# Mutating a nanobody against an arsenate reductase family protein

The target is an arsenate reductase family protein from a Myxococcales bacterium.

Target sequence: MITLYGIPNCGSVKKAKDWLKDKGIDFQEVNWKKRPITRSEMSRFVEVKGLDVILNRRGMTWRKLGLKDQNLSPGELLDQLLEHQGLMKRPVIDKGGALIVGYDADAYEDFF

Starting nanobody: QVQLQESGGGLVQPGGSLTLSCAASGYLFDITAMGWFRQAPGKENEGVAAISLFSDSTTYADSVKGRFTISRDNAKDTVYLRMNSLKPEDTAIYYCASLRRRSLDTPSPLYWGQGTQVTVSS

In silico complex, binder last:
Amino acid sequence: MITLYGIPNCGSVKKAKDWLKDKGIDFQEVNWKKRPITRSEMSRFVEVKGLDVILNRRGMTWRKLGLKDQNLSPGELLDQLLEHQGLMKRPVIDKGGALIVGYDADAYEDFF
Amino acid sequence: QVQLQESGGGLVQPGGSLTLSCAASGYLFDITAMGWFRQAPGKENEGVAAISLFSDSTTYADSVKGRFTISRDNAKDTVYLRMNSLKPEDTAIYYCASLRRRSLDTPSPLYWGQGTQVTVSS
């Protein structure tokens, strides 16, 4: 089973969905504004990929929250991700436990 | 880089208990777990226990299951190893390590503490 996590008004999410549809790949979509990503799901994302990959430290939400200056522990950063899921890079696609993050058509050819 | 500060080693009698602690600081975005490894005299380094920094999932070496418990404090990246029912074969230098994944099997880019001696003598 393939699950795509993201928000529908994001260009990278649209590109990823269009790529999957064009290849005839079925997937479930999770819009985290309608169904928040659970602690179990987010914990697994960061365990598999690490905070460097999952956490968007170049985005507006990171800057608005001032997180750079707070010296938060990895556990506290997970709590921030759960509270402010816009901190997560998008999309995250789960293919049977393997994850790919963001849209990259060349990487997608190798992953799917 | 990760900085590790450990404490709690010492001398105990067989059947006794010790608790080791290790605090991590610095750049923590590329690790997902912390753990304890040990090296007895004349032996290779072996993994003892590891815990996820995100889910509290744990892994133990078979030789310590039921006797040792690893735990952590979420607000501080401090990891504890509670060692009960200590045996002479537990005598070793114990090292705190930060890990890219929760595994005892393989060294990966690890940051290590200085080690603390645990001696179990009759």
């Amino acid at each position: 089973m393939i699950t795509l996590y993201g928000i529908p008004n994001c260009g990278s999410v649209k590109k990823a969905k269009d790529w999957l549809k064009d290849k005839g790949i079925d997937f479930q979509e999770v819009n985290w504004k309608k169904r928040p990503i659970t602690r179990s799901e987010m914990s697994r994302f960061v365990e598999v990929k690490g905070l460097d990959v999952i956490l968007n430290r170049r985005g507006m939400t990171w800057r608005k929250l001032g997180l750079k200056d707070q010296n938060l522990s990895p556990g506290e950063l997970l709590d921030q991700l759960l509270e402010h899921q816009g901190l997560m890079k998008r999309p995250v696609i789960d293919k049977g436990g393997a994850l790919i993050v963001g849209y990259d058509a060349d990487a997608y050819e190798d992953f799917f | 880089q990760v900085q590790l500060q450990e404490s709690g080693g010492g001398l105990v009698q067989p059947g006794g208990s010790l608790t080791l602690s290790c605090a991590a600081s610095g750049y923590l975005f590329d690790i997902t777990a912390m753990g304890w490894f040990r090296q007895a005299p004349g032996k290779e380094n072996e993994g003892v226990a590891a815990i996820s920094l995100f889910s509290d999932s744990t892994t133990y070496a078979d030789s310590v299951k039921g006797r040792f418990t690893i735990s952590r404090d979420n607000a501080k990246d401090t990891v504890y190893l509670r060692m009960n029912s200590l045996k002479p074969e537990d005598t070793a230098i114990y090292y705190c390590a930060s890990l890219r994944r929760r595994s005892l099997d393989t060294p990966s880019p690890l940051y290590w503490g200085q080690g603390t001696q645990v001696t179990v003598s009759s």

The site spans helical target residues from Ser43 to Leu51 and Pro74 to Leu78, plus nearby loops. Numbering is sequential along each chain, with no antibody scheme. All structures and binding outcomes here come from computation rather than experiment.

Mutations are always in the binder, and each mutant is built from and compared with the best design so far.

## F54V/S57R

In CDR2, Phe54 packs against target Val46, Glu47, Leu51, Pro74 and Leu78, and its backbone hydrogen-bonds to Ser43. Binder Ser57 has no steady contact. Does F54V/S57R compromise predicted binding?

Yes, severely. No reliable pose emerges. Valine may underfill this largely hydrophobic patch, but the arginine could also be responsible.

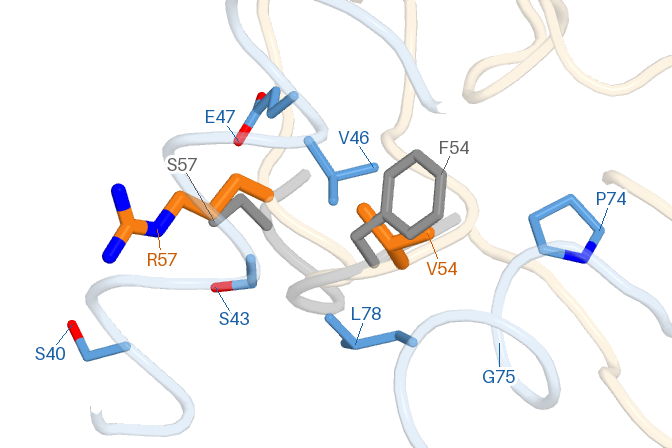
F54V/S57R near target Ser43, Glu47 and Pro74, with old side chains gray, new ones orange and target residues blue. In every panel, a dashed line is a polar contact in that particular model; the text follows the consensus of the predictions, so the two can differ.

## F29K/F54V

Phe29 in CDR1 rests on target Leu51, Leu55, Arg57 and Leu77, and forms backbone hydrogen bonds with Leu51 and Asp52. Is modelled binding impaired by changing it and Phe54 through F29K/F54V?

Yes, badly, with no dependable placement. Both rings are gone, and lysine's charge probably suits the leucines poorly.

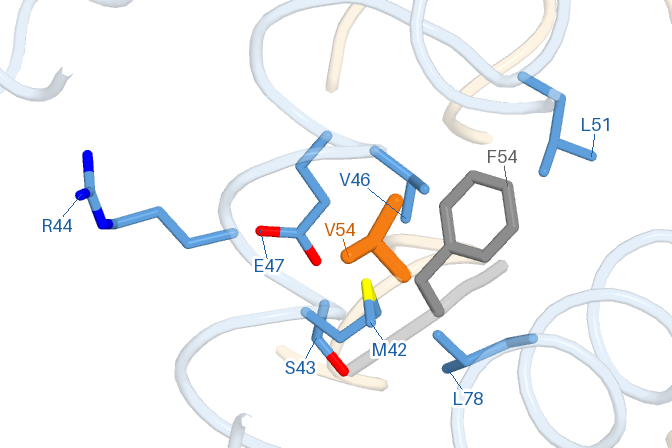
F54V laid onto the earlier pose, near target Val46, Leu51 and Leu78.

## F29G/D30S/F54V

The same phenylalanines change along with Asp30, which grazes target Asp52. Is the effect of F29G/D30S/F54V on predicted affinity positive, negative or null?

Strongly negative. The binding position becomes uncertain, perhaps because so much hydrophobic surface disappears at once.

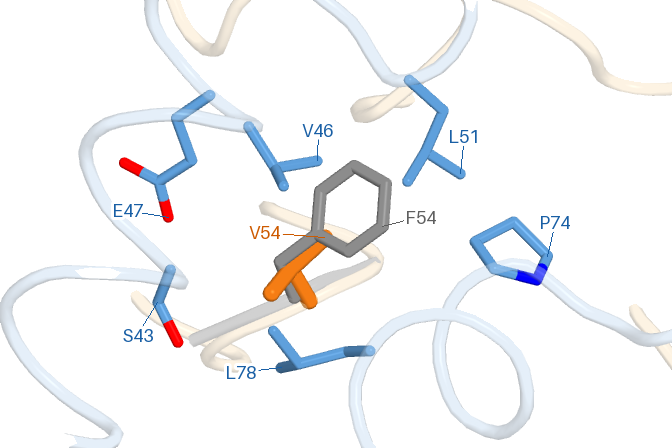
F54V beside target Val46, Leu51 and Pro74.

## Y27D/F54N

Tyr27 in CDR1 hydrogen-bonds to target Asp52 and Arg57, while Phe54 covers the hydrophobic patch. For computed binding, is Y27D/F54N an upgrade or a downgrade?

A steep downgrade, without a credible pose. Aspartate may repel Asp52, and polar asparagine is probably a poor partner for the patch.

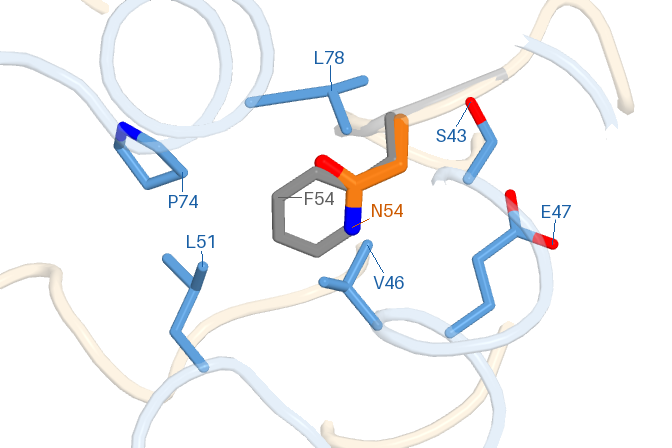
F54N laid onto the earlier pose, near target Val46, Leu51 and Leu78.

## F29Q/D30Y

Phe29 lies against the target's leucines, and Asp30 brushes its Asp52. Does F29Q/D30Y compromise expected binding?

Yes, greatly. The complex cannot be modelled reliably. Lost hydrophobic packing or crowding by tyrosine could explain this.

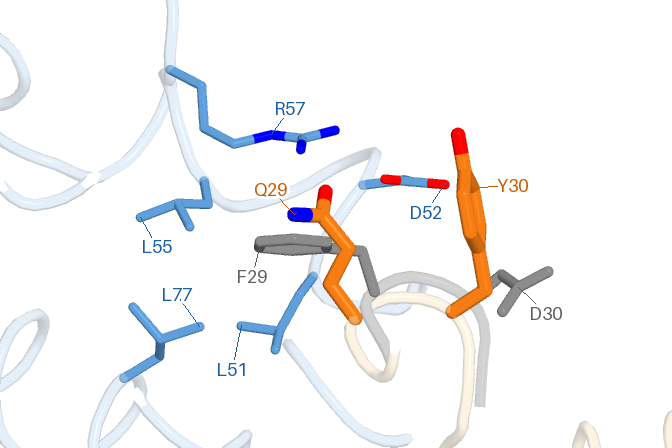
F29Q/D30Y laid onto the earlier pose, near target Leu51, Asp52 and Arg57.

## F54L/S55M

Next to Phe54 and its patch, binder Ser55 hydrogen-bonds to target Glu47. Is predicted binding impaired by F54L/S55M?

Yes, heavily, and no clear pose remains. Leucine is still hydrophobic, but methionine cannot replace serine's hydroxyl, which may matter.

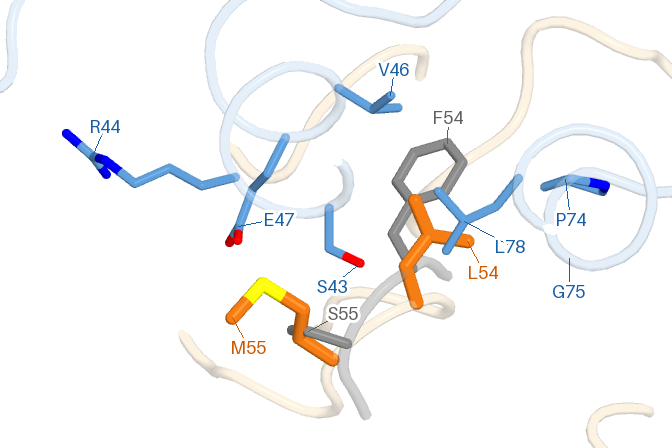
F54L/S55M beside target Ser43, Glu47 and Pro74.

## Y27H/F29W

Tyr27 bonds to target Asp52 and Arg57, and Phe29 packs among the nearby leucines. Is the modelled effect of Y27H/F29W positive, negative or null?

Sharply negative, with no trustworthy placement. Aromatic character alone seems insufficient: histidine has less reach, and tryptophan needs more room.

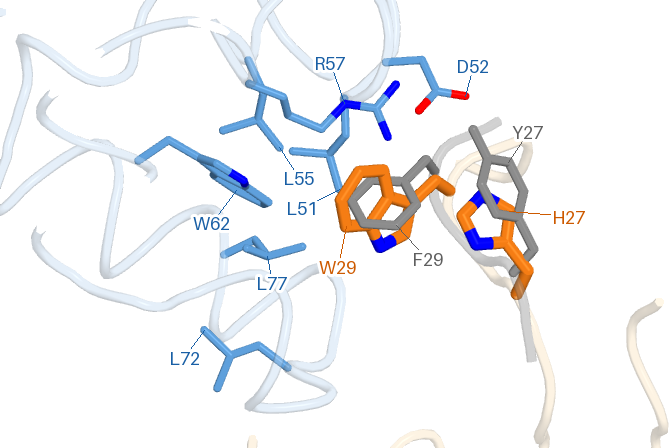
Y27H/F29W beside target Asp52, Leu55 and Arg57.

## F54V/R102L

Phe54 occupies the hydrophobic patch, while Arg102 in CDR3 has no lasting contact. For predicted binding, is F54V/R102L an upgrade or a downgrade?

An upgrade, and it becomes the best design so far. Val54 packs on target Ser43, Val46, Glu47, Pro74 and Leu78. Leu102 packs on Glu47 and forms a backbone-to-backbone hydrogen bond with it.

The pose shifts: binder Thr32 gains contacts with target Val46 and Leu51, while Phe29 leaves Leu51 and Tyr27 loses its bond to Arg57. Since F54V fared poorly with other partners, the new CDR3 anchor may be what makes valine workable, though neither mutation is tested alone.

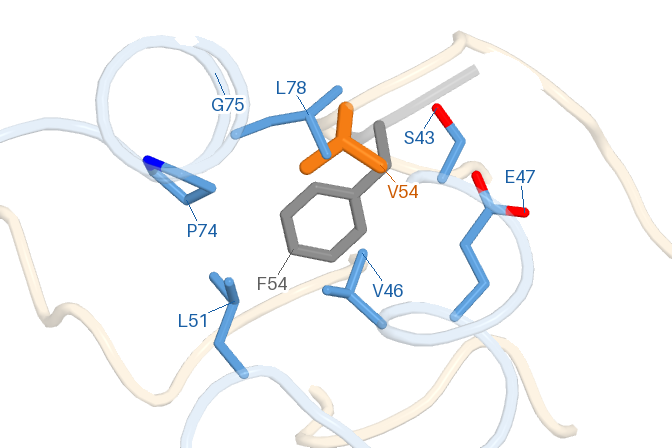
F54V beside target Val46, Pro74 and Leu78.

## S52N/L53Q/V54Y

In CDR2, Ser52 hydrogen-bonds to target Glu47, Leu53 touches Pro74, and Val54 sits in the patch. Does S52N/L53Q/V54Y compromise computed binding?

Yes, drastically. No convincing pose is found. Larger or more polar side chains may disrupt the loop's close fit.

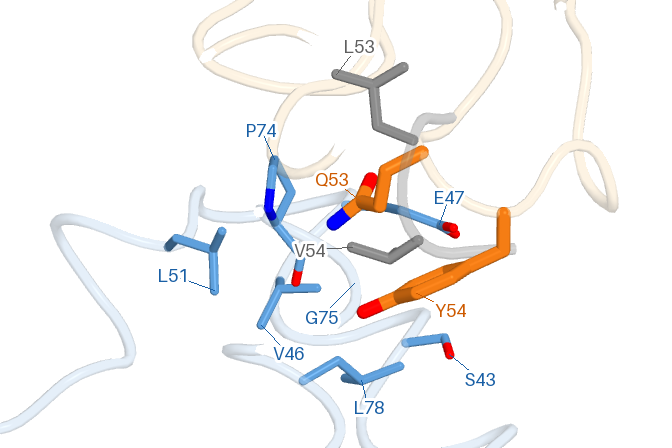
L53Q/V54Y laid onto the earlier pose, near target Glu47, Pro74 and Leu78.

## D30S/S57R

Binder Asp30 now packs against target Asp52, and Ser57 skims Glu47. Is expected binding impaired by D30S/S57R?

Yes, severely, leaving the pose unresolved. These modest contacts do not explain so large a loss.

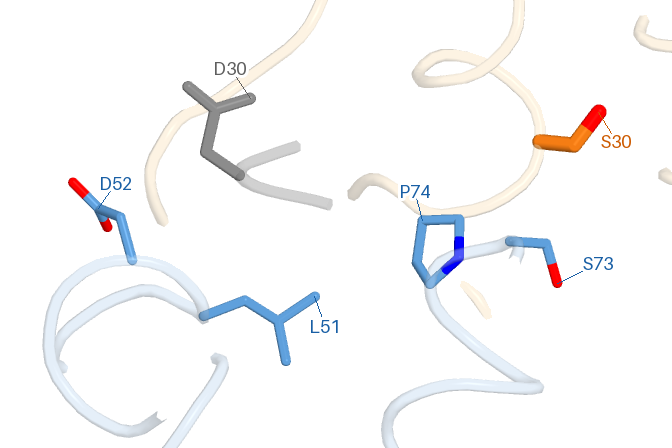
D30S laid onto the earlier pose, near target Leu51 and Asp52.

## Y27P/L102G

Tyr27 now rests on target Ser73, and Leu102 holds Glu47. Is the predicted effect of Y27P/L102G positive, negative or null?

Very negative, with no reliable complex. Proline may distort CDR1, while glycine removes leucine's packing and may loosen CDR3.

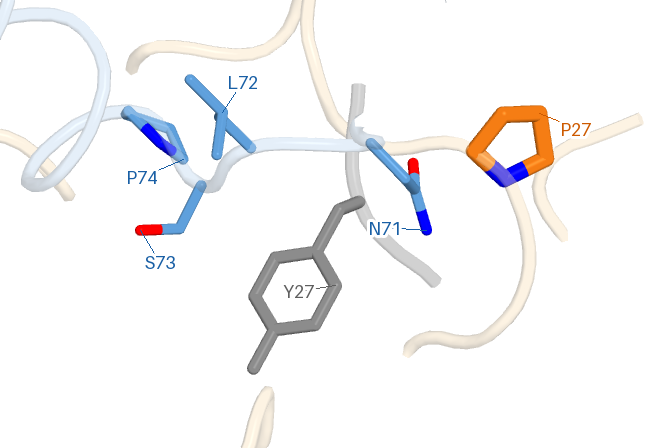
Y27P beside target Asn71, Leu72 and Ser73.

## T32V/R100S

Thr32 in CDR1 packs on target Val46 and Glu47 and hydrogen-bonds to Leu51's backbone. Arg100 in CDR3 forms a salt bridge with Asp52. For modelled binding, is T32V/R100S an upgrade or a downgrade?

An upgrade, and both mutations are kept. Val32 packs on target Glu47 and Leu51, and Ser100 only grazes the surface. Binder Arg101 gains hydrogen bonds to the backbone of target Val48 and Lys49, while Asp30 leaves Asp52. Nonpolar packing and a resettled CDR3 plausibly outweigh the lost polar contacts.

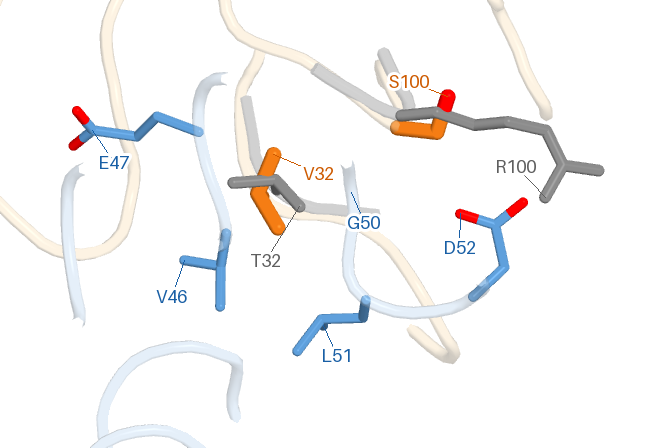
T32V/R100S beside target Glu47, Leu51 and Asp52.

## F29G/I31V/P109V

Phe29 now packs only on target Arg57. Ile31 brushes Leu51 and Pro74, and Pro109 in CDR3 has no steady contact. Does F29G/I31V/P109V compromise predicted binding?

No, it improves it, and all three carry forward. Gly29 and Val31 touch the target only lightly, and Val109 stays clear. Binder Tyr27 gains a hydrogen bond to the backbone of target Leu72, and Leu28 packs on Pro74, though Arg101 loses its new bonds.

F29G fared poorly earlier, with other partners and when the ring had more contacts. Here glycine may let CDR1 settle closer, but its contribution is not isolated.

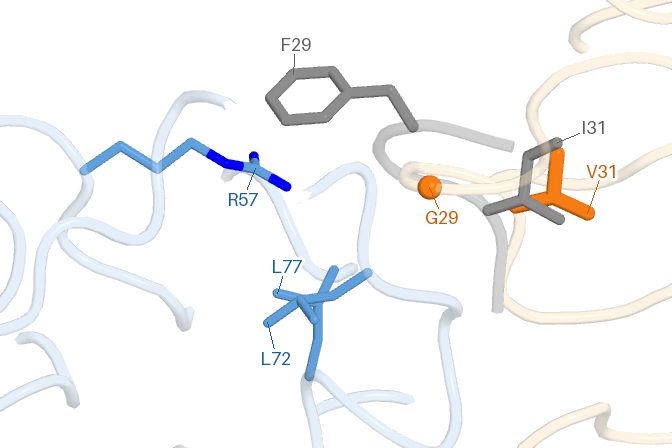
F29G/I31V beside target Arg57, Leu72 and Leu77.

## L28F/R101H

Leu28 lies on target Pro74, and Arg101 against Val48 and Lys49. Is computed binding impaired by L28F/R101H?

No, it is roughly preserved, and the best design so far stands. Phe28 still covers Pro74. His101 packs on Lys49 and hydrogen-bonds to its backbone, while Tyr27 loses its bond to target Leu72. The gains and losses may cancel.

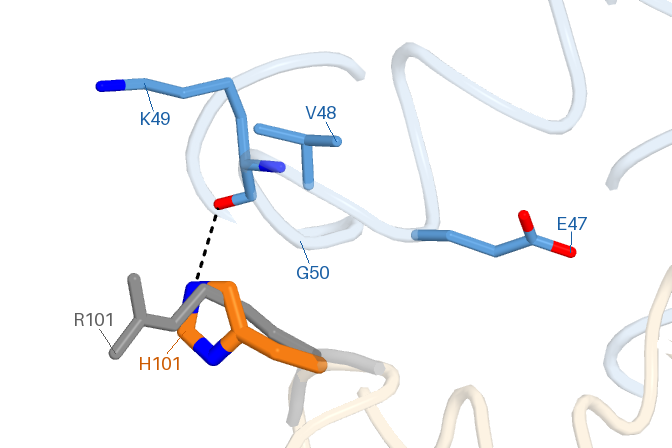
R101H beside target Val48 and Lys49.

## D30S/S57R on the updated design

Asp30 now forms a salt bridge with target Arg57, while binder Ser57 still skims Glu47. Is the effect of D30S/S57R on predicted affinity positive, negative or null?

Essentially null, so it is not kept. Ser30 hydrogen-bonds to target Asp52, the binder's new Arg57 forms a salt bridge with Glu47, and Gly29's backbone bonds to target Arg57. One salt bridge may simply replace another. This pair was very damaging earlier, so the surrounding sequence evidently matters.

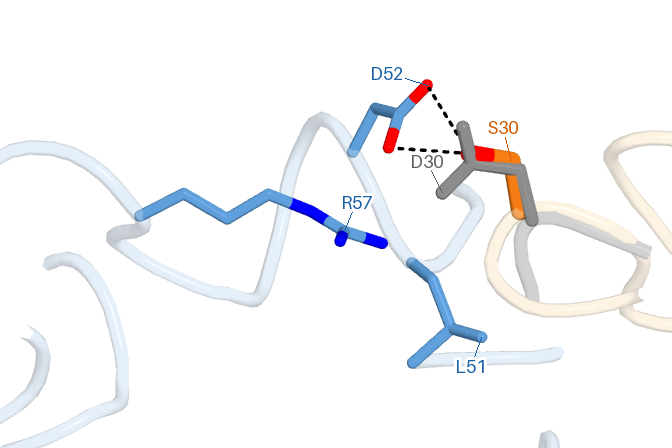
D30S beside target Asp52 and Arg57.

## S52P/R101Q

Ser52 packs on and hydrogen-bonds to target Glu47, and Arg101 leans on Val48 and Lys49. For expected binding, is S52P/R101Q an upgrade or a downgrade?

A major downgrade, with no dependable pose. Proline removes the hydroxyl and may bend CDR2, though glutamine could contribute.

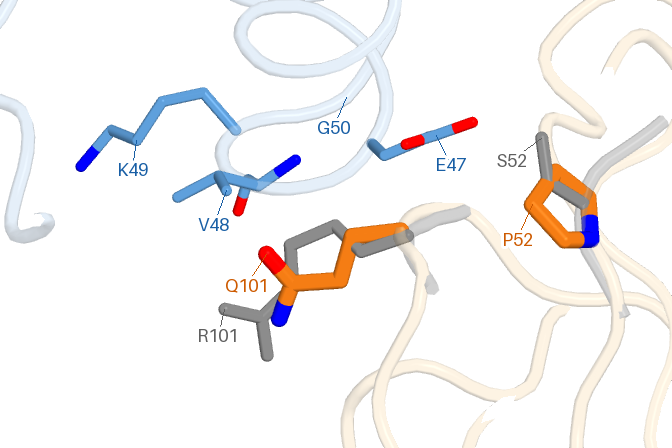
S52P/R101Q laid onto the earlier pose, near target Glu47, Val48 and Lys49.

## What this target wants from a binder

The best design overall carries F29G/I31V/T32V/F54V/R100S/R102L/P109V. It has a confidently modelled interface and far better predicted binding than the start.

Final nanobody: QVQLQESGGGLVQPGGSLTLSCAASGYLGDVVAMGWFRQAPGKENEGVAAISLVSDSTTYADSVKGRFTISRDNAKDTVYLRMNSLKPEDTAIYYCASLSRLSLDTPSVLYWGQGTQVTVSS

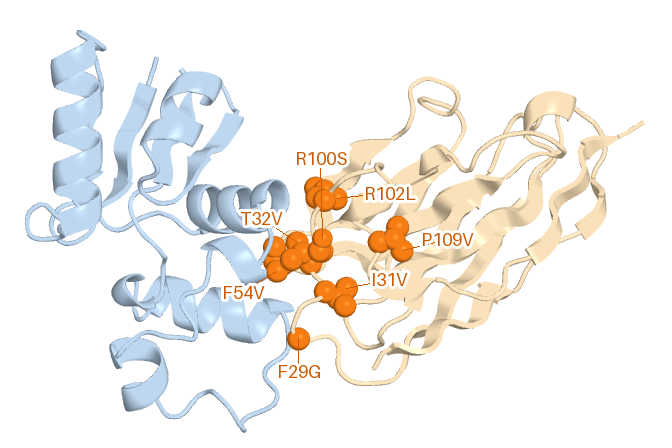
The final complex, with the target pale blue, the binder pale orange and changed side chains as orange spheres.

The predictions favor surrounding target Glu47 with small hydroxyl side chains at binder positions 52 and 55, plus packing and a backbone bond from Leu102. They also favor compact hydrophobic residues on the helices: Val32 against target Val46 and Leu51, Val54 against Pro74 and Leu78, and Leu28 and Leu53 against Pro74.

At the edges, binder Tyr27 bonds to target Leu72, Asp30 pairs with Arg57, and Arg101 packs on Val48 and Lys49. Small residues at binder positions 29 and 100 suit this final arrangement.

The models argue against replacing Tyr27, Ser52 or Ser55, putting polar side chains at 54, or shrinking Phe29 and Phe54 together without support from CDR3. Every mutant combines mutations, so these preferences are inferences that depend on the rest of the binder.